# Reading the interface between a nanobody and a SelT/SelW/SelH family protein

Target, a bacterial SelT/SelW/SelH family protein: MADWKMEAEIEYCVPCGYANLAAWMTSELFQAAGTAIAISLKPGVAGAFKVTVDNQVLWDKKEQGKSPDVMEAKELKAKVINMLESLTKV

Starting binder, a nanobody (VHH): EVQLVESGGGLVQPGGSLTLSCAASGFTFSSAVMAWYRQAPGKKRELVAGIYGDGYIQYMDSVKGRFTISRDNAKNSVYLQMNSLRAEDTAVYYCAADPSDGNDELYWGQGTLVTVSS

Modelled complex:
């Protein structure tokens, strides 16, 4: 009965070692939204780390100047929870 | 109950070294994300270094090459080796943990003060 309501994409720089950070971010988003979110991991250009949910950019390393840390990841998780709540309201 | 106990802070001259330690209990340490944050007066708390259960390590740019984070899963401990210390490194340093236990809270220690002054 799982039918996702949201779609996330995590673009990451492979030679930067960001694949593990991207996998960890996937785990955090899954804890927030479970099967309501479909998550794709996509190799990106050098230096990339970008989290997009339903065409909304939640994190872009190019704009932020850094990859997210564990506090910032919890903030992104909270944003995803709020987005899901908006989709499920009558 | 999660406990994080920092030690090793103190007064040091510029160019000196310190090692911070954080002893953890009350959660599965080996899979947890462990981190050091710092807060200087009038500034926001900022990441210094993070070490993930899978071995990924993250440093803020200004400490890269000078600070080294490590973990010892047998001792449930995380360390921060701080070398070539500068006045700008003066702050309260906090140990933080994300135990990956499904809760959304970070856990924090009480902090240990590092003062770099000539």
């Amino acid at each position: 009965m799982a039918d996702w309501k949201m779609e996330a994409e995590i673009e990451y720089c492979v030679p930067c070692g960001y694949a593990n950070l991207a996998a960890w971010m996937t785990s955090e988003l899954f804890q927030a939204a479970g099967t309501a979110i479909a998550i794709s991991l996509k190799p990106g250009v050098a230096g990339a780390f970008k989290v997009t949910v339903d065409n909304q950019v939640l994190w872009d390393k190019k704009e932020q100047g850094k990859s997210p840390d564990v506090m910032e990841a919890k903030e992104l998780k909270a944003k995803v929870i709020n987005m899901l709540e908006s989709l499920t309201k009558v | 109950e999660v406990q994080l106990v920092e030690s090793g802070g103190g007064l040091v001259q510029p160019g000196g070294s310190l090692t911070l330690s954080c002893a953890a209990s009350g959660f599965t340490f080996s899979s947890a994300v462990m981190a050091w944050y710092r807060q200087a007066p009038g500034k926001k708390r900022e990441l210094v270094a993070g070490i993930y259960g899978d071995g990924y390590i993250q440093y803020m740019d200004s400490v890269k090459g000078r600070f080294t984070i490590s973990r010892d899963n047998a001792k449930n401990s995380v360390y921060l080796q701080m070398n070539s210390l500068r006045a700008e490194d003066t702050a309260v340093y906090y140990c933080a943990a994300d135990p990956s236990d499904g809760n959304d809270e970070l856990y924090w220690g009480q902090g240990t003060l590092v003062t770099v002054s000539s």

The target site combined two helical stretches, one bearing Asn20, Trp24 and Glu28 and the other Val70, Met71, Lys74 and Lys77, with a loop from Ser67 to Asp69. Numbering is sequential along each chain, not by an antibody scheme.

All structures were computed, and each outcome came from a model's rating of the predicted interface rather than a measurement. Each round mutated the working design, meaning the best binder so far, and mutations were discarded unless the ranking rose.

## 1. p.Gln58Asn and p.Asn103Gly

In the binder's CDR2, Gln58 hydrogen-bonded to target Ser67 and the Pro68 backbone, while Asn103 in CDR3 grazed target Lys74. The variant ranked worse. It could not be placed reliably, perhaps because the shorter amide fell short of the target loop or glycine loosened CDR3.

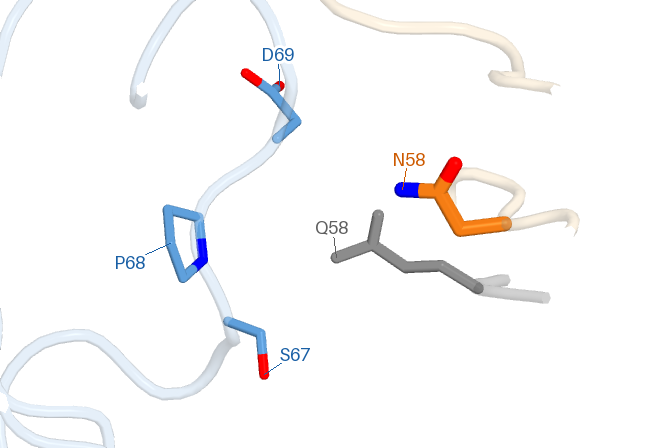
p.Gln58Asn is shown near target Ser67, Pro68 and Asp69, with the old side chain gray, the new one orange and target residues blue. Here and below, any dashes link polar atoms that lie close in one sampled model; a bond that most other predictions lack is treated as absent in the text.

## 2. p.Tyr52Ile and p.Gln58His

Tyr52 in CDR2 rested against target Leu21 and Trp24, and binder Gln58 bonded to the target loop. The modelled interface deteriorated. No dependable binding geometry emerged; losing either the tyrosine ring or the amide could have been responsible.

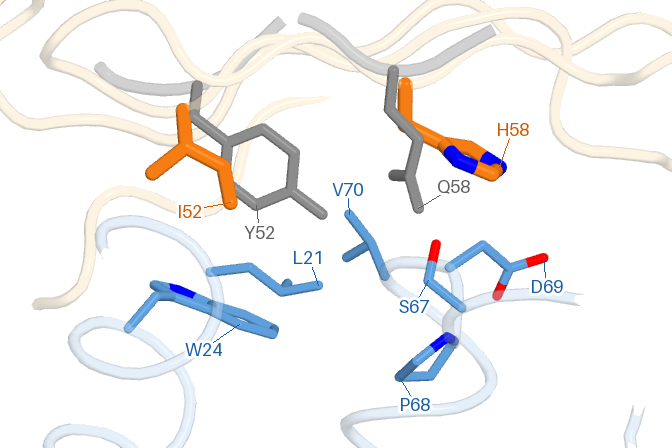
p.Tyr52Ile and p.Gln58His appear with target Leu21, Trp24, Ser67 and Pro68.

## 3. p.Tyr52Trp and p.Tyr56Ser

Both CDR2 tyrosines touched target Leu21, with Tyr52 also meeting target Trp24 and Tyr56 target Tyr18. This pair was inferior by the score. Its placement was uncertain, but enlarging one ring while removing the other plausibly spoiled the fit against this hydrophobic patch.

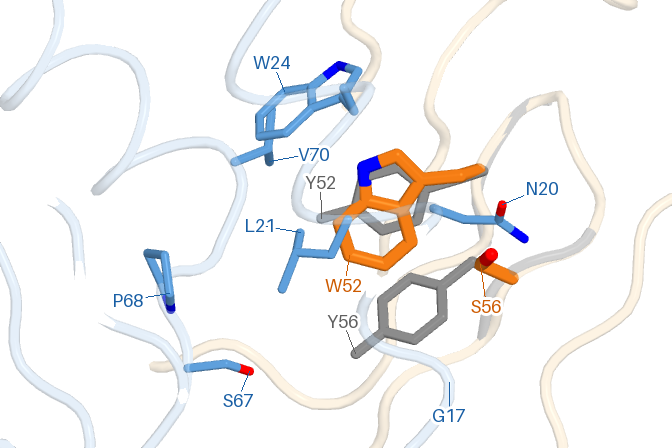
p.Tyr52Trp and p.Tyr56Ser appear with target Asn20, Leu21 and Trp24.

## 4. p.Asp98Lys and p.Gly102Lys

Asp98 in CDR3 formed a salt bridge with target Lys74, touched Val70 and lay near the like-charged Glu28. Binder Gly102 brushed target Gln31. Together the mutations were expected to hurt. The model found no convincing pose, and repulsion from the target's lysines may have outweighed any attraction to its Glu28.

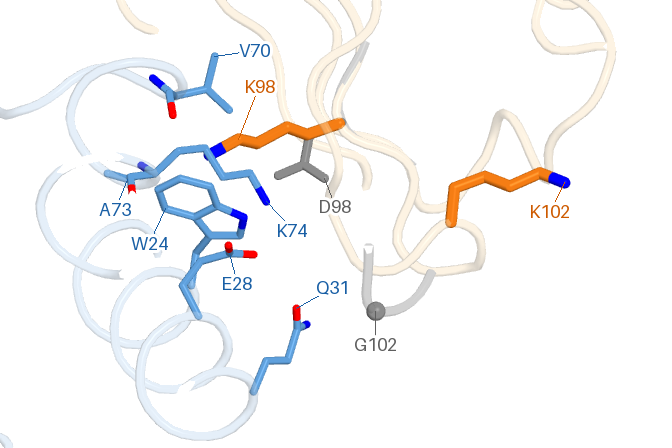
p.Asp98Lys and p.Gly102Lys appear with target Glu28, Gln31 and Lys74.

## 5. p.Val33Asp

Val33 in CDR1 lay against target Trp24 and Val70. The variant ranked better and became the working design. Aspartate kept the Val70 contact, while binder Tyr52 gained packing with target Val70 and binder Tyr56 with target Trp24. Its charge, close to target Glu28, looked unfavorable, so the benefit may have come from how the neighboring rings settled.

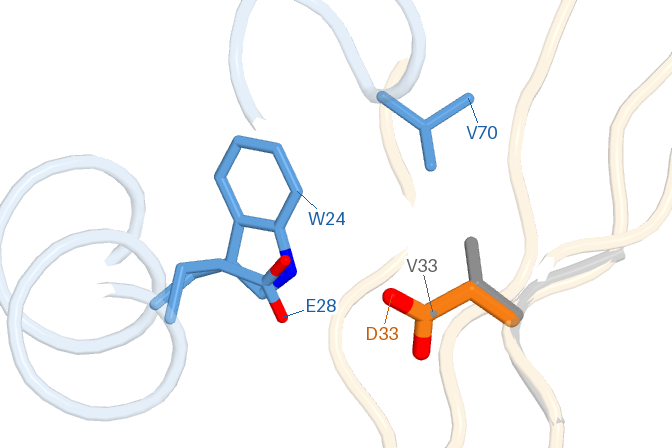
p.Val33Asp is shown beside target Trp24, Glu28 and Val70.

## 6. p.Asp54Glu and p.Ser100Asn

Asp54 in CDR2 now only skimmed target Trp24 and Ser27, and Ser100 in CDR3 hydrogen-bonded to target Gln31. The modelled interface improved, and both mutations were carried forward.

Binder Glu54 packed against target Ala23 and Trp24, and binder Asn100 bonded to target Gln31 and Lys77. The binder's Gly55 backbone gained a bond to target Asn20, although its Tyr37 lost one to the target's Met71 backbone. Longer reach probably helped, but neither mutation could be credited alone.

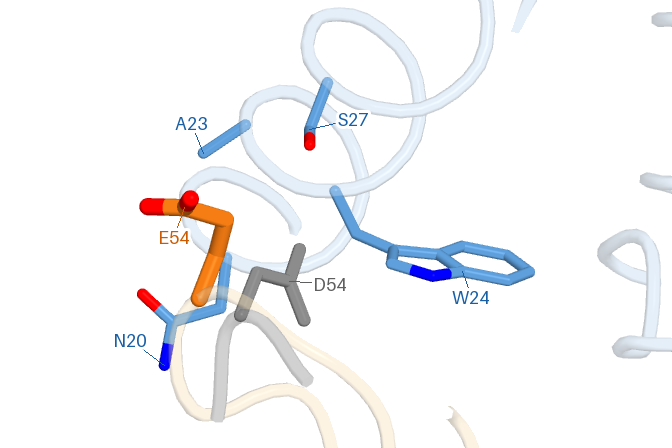
p.Asp54Glu is shown beside target Asn20, Ala23, Trp24 and Ser27.

## 7. p.Asp33Val and p.Glu54Gly

Binder Asp33 now hydrogen-bonded to target Trp24 and touched Val70, while binder Glu54 covered target Ala23 and Trp24. The variant ranked far worse. Valine packed without that hydrogen bond, glycine offered only a backbone bond to target Asn20, and binder Tyr52 lost its hold on target Val70. Thinner contact around the target's Trp24 was a likely cause.

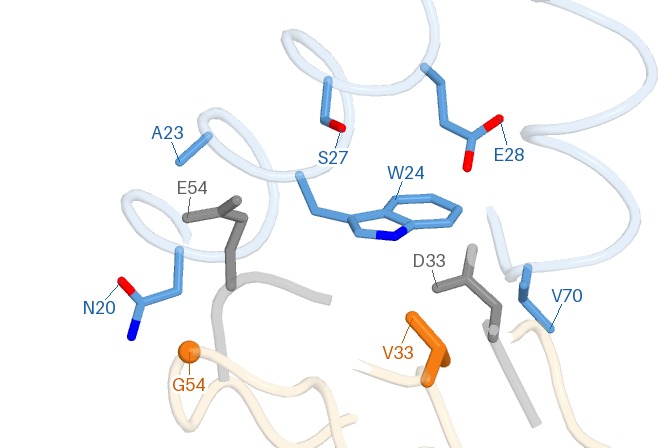
p.Asp33Val and p.Glu54Gly appear with target Asn20, Ala23, Trp24 and Val70.

## 8. p.Asp98Leu and p.Leu106Tyr

In CDR3, Asp98 paired with target Lys74 and Lys77, and Leu106 sat against target Val70, Met71 and Lys74. The modelled interface deteriorated sharply. Binder Leu98 made no lasting contact, and binder Asp33 and Glu54 lost their hydrogen bond and packing, respectively. The new tyrosine bonded to the target backbone at Val70 and Met71, apparently too little to offset these losses and the missing salt bridges.

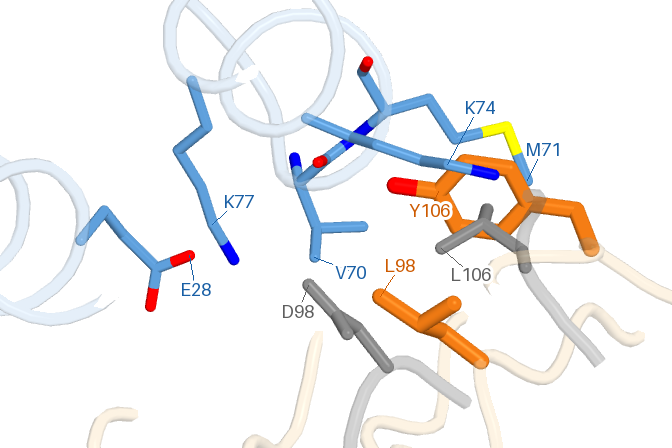
p.Asp98Leu and p.Leu106Tyr appear with target Val70, Met71, Lys74 and Lys77.

## 9. p.Glu54Asp and p.Gln58Leu

Binder Glu54 contacted target Ala23 and Trp24, while binder Gln58 bonded to the target's Pro68 backbone and touched its Asp69. By the score, the variant was far inferior. It had no trustworthy pose. Leucine's side chain cannot hydrogen-bond and aspartate has less reach, so both may have contributed.

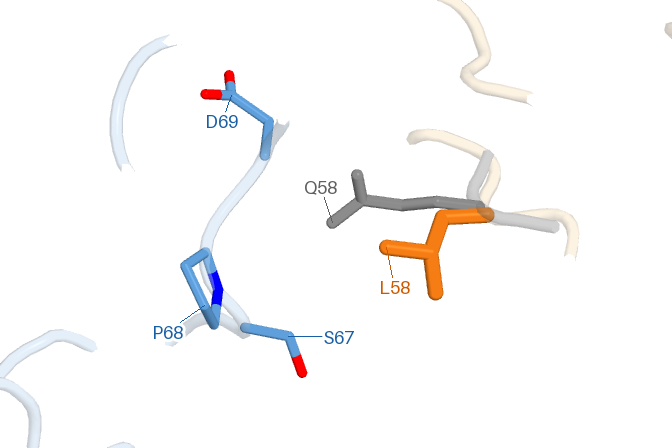
p.Gln58Leu is shown beside target Ser67, Pro68 and Asp69.

## 10. p.Asp33Val

Binder Asp33, bonded to target Trp24 and touching Val70, was reverted alone. The change was expected to hurt. Valine touched only target Val70, and binder Asp98 lost its bridge to target Lys77. The decline was smaller than in round 7, suggesting that glycine at binder position 54 had carried its own cost.

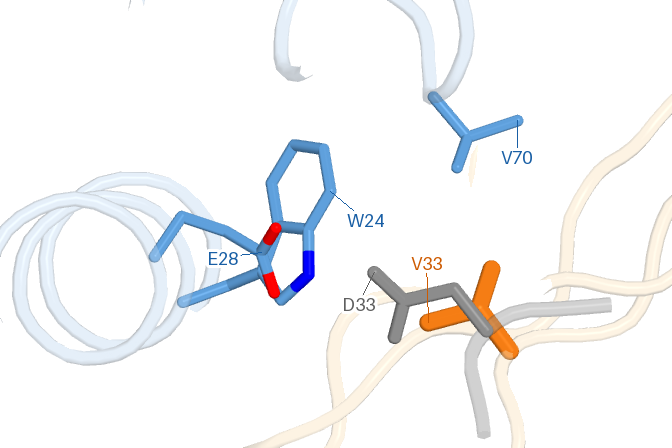
p.Asp33Val is shown beside target Trp24, Glu28 and Val70.

## 11. p.Asn100Arg

Binder Asn100 hydrogen-bonded to target Gln31 and Lys77. The ranking was essentially unchanged, so the working design stayed. Arginine formed a salt bridge with target Glu28, a hydrogen bond to Ser27 and a backbone bond to Gln31, seemingly trading one set of polar contacts for another of similar worth.

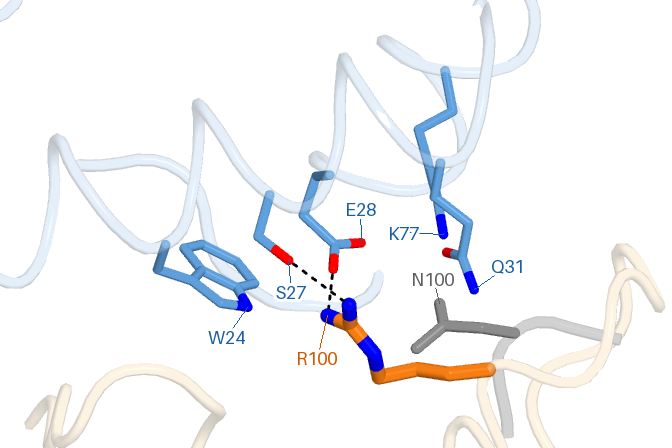
p.Asn100Arg is shown beside target Ser27, Glu28, Gln31 and Lys77.

## 12. p.Asn100Ser and p.Leu106Tyr

Binder Asn100 linked target Gln31 and Lys77, and binder Leu106 covered target Val70, Met71 and Lys74. This combination ranked worse. Serine scarcely reached Gln31 and tyrosine no longer packed against Val70. Either loss might explain the result, which came despite a new backbone bond from binder Glu105 to target Lys74.

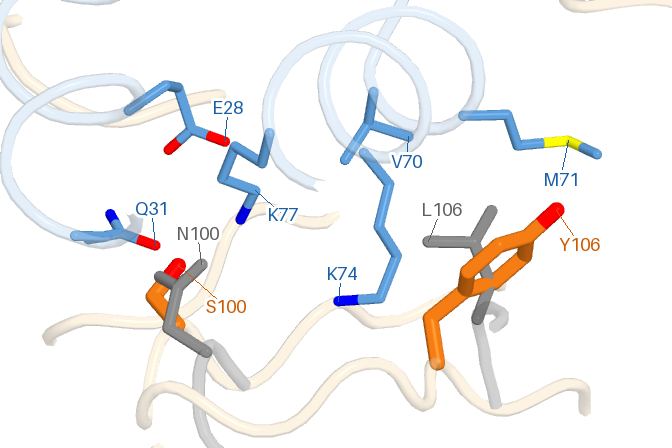
p.Asn100Ser and p.Leu106Tyr appear with target Gln31, Val70, Met71 and Lys74.

## 13. p.Asp33Trp

Binder Asp33 sat against target Trp24 and Val70, near Glu28. Its replacement was expected to hurt considerably. The new tryptophan packed against target Trp24 and Glu28, but binder Glu54 lost its packing and Gly55 its bond to target Asn20. The bulky ring probably displaced CDR2, and added salt bridges from binder Asp104 to target Lys74 and Lys77 did not compensate.

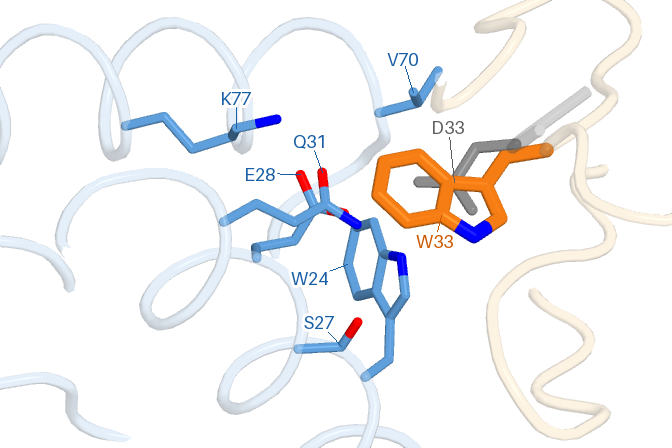
p.Asp33Trp is shown beside target Trp24, Glu28 and Val70.

## 14. p.Asp33Met and p.Ala35Tyr

In CDR1, Asp33 bonded to target Trp24, and Ala35 lightly touched target Val70. The variant was markedly inferior by the score. It could not be positioned with confidence; crowding from two larger side chains was one possible reason.

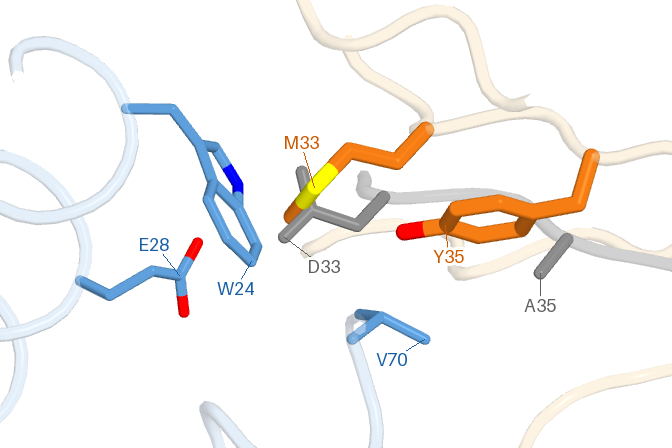
p.Asp33Met and p.Ala35Tyr appear with target Trp24, Glu28 and Val70.

## 15. p.Asp33Leu and p.Asn103Glu

Binder Asp33 bonded to target Trp24, and the backbone of binder Asn103 to target Lys74. The modelled interface held about level, and neither mutation was kept. Leucine packed against target Trp24 and Val70, while glutamate found no stable partner. The hydrogen bond at binder position 33 thus seemed dispensable in this pairing, though the contacts did not explain the tie.

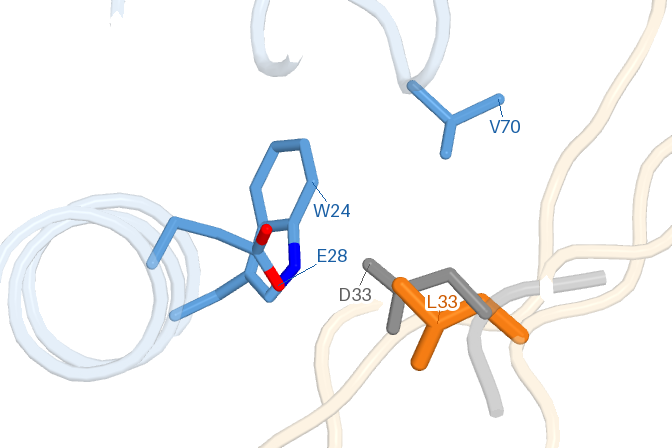
p.Asp33Leu is shown beside target Trp24, Glu28 and Val70.

## 16. p.Glu54Phe and p.Asn100Arg

Binder Glu54 leaned on target Ala23 and Trp24, and binder Asn100 bonded to target Gln31 and Lys77. The pair was superior by the score and entered the working design.

Phenylalanine spread across target Ala23, Trp24 and Ser27, and its backbone bonded to Asn20. Arginine again engaged target Ser27, Glu28 and Gln31. Since arginine alone had been neutral, the gain probably came from the ring covering the helix surface, possibly in cooperation with arginine.

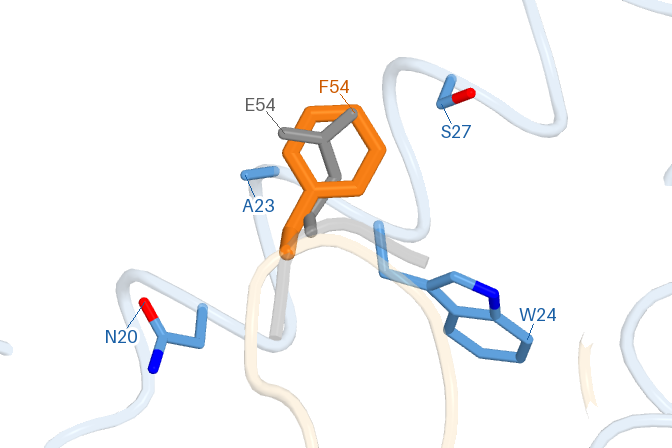
p.Glu54Phe is shown beside target Asn20, Ala23, Trp24 and Ser27.

## 17. p.Asp33Phe and p.Phe54Ser

Binder Asp33 bonded to target Trp24, while binder Phe54 covered target Ala23, Trp24 and Ser27. The variant ranked much worse. No reliable pose was obtained, but a ring may have crowded binder position 33 while serine gave up the packing at 54.

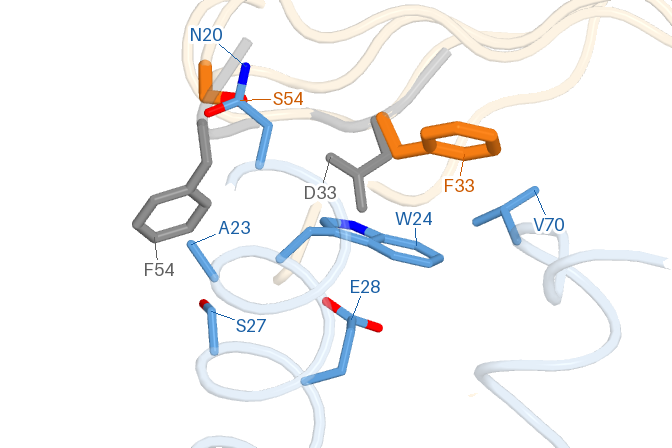
p.Asp33Phe and p.Phe54Ser appear with target Ala23, Trp24, Ser27 and Val70.

## What the predictions favored

The best design overall came from round 16: EVQLVESGGGLVQPGGSLTLSCAASGFTFSSADMAWYRQAPGKKRELVAGIYGFGYIQYMDSVKGRFTISRDNAKNSVYLQMNSLRAEDTAVYYCAADPRDGNDELYWGQGTLVTVSS

It carried p.Val33Asp, p.Asp54Phe and p.Ser100Arg and ranked far better than the start, with a moderately confident predicted interface.

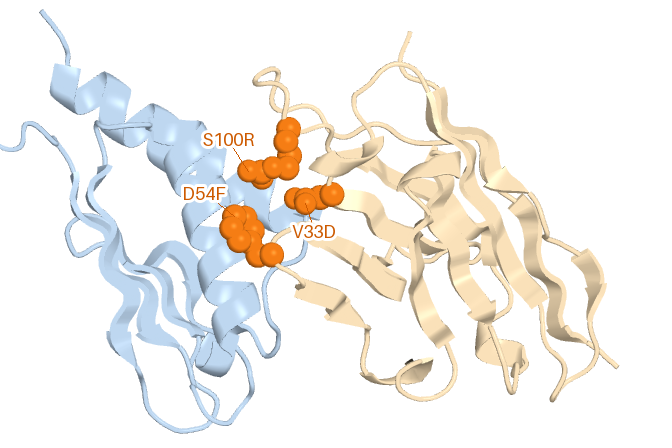
The whole final complex is shown with the target pale blue, the binder pale orange and side chains that differ from the start as orange spheres.

The predictions favored surrounding target Trp24 with the binder's aromatic Tyr52, Phe54 and Tyr56. At binder position 33, aspartate outranked valine, and leucine was tolerated in one pairing. Binder Tyr37, Leu106 and Trp108 covered the hydrophobic patch at target Val70 and Met71, although the two framework aromatics were never varied.

Around this core, the preferred binder offered Gln58 to the target loop's backbone, and acidic Asp98 and Asp104 to the target's Lys74 and Lys77 patch. Binder position 100 suited a polar side chain that reached target Gln31, either asparagine or arginine.

The predictions argued against tryptophan at binder position 33 and glycine at 54. Less certainly, because these changes came only in pairs, they disfavored phenylalanine at 33, methionine at 33 with tyrosine at 35, short side chains at 54, tyrosine at 106, and replacing the binder's Tyr52, Tyr56, Gln58 or Asp98.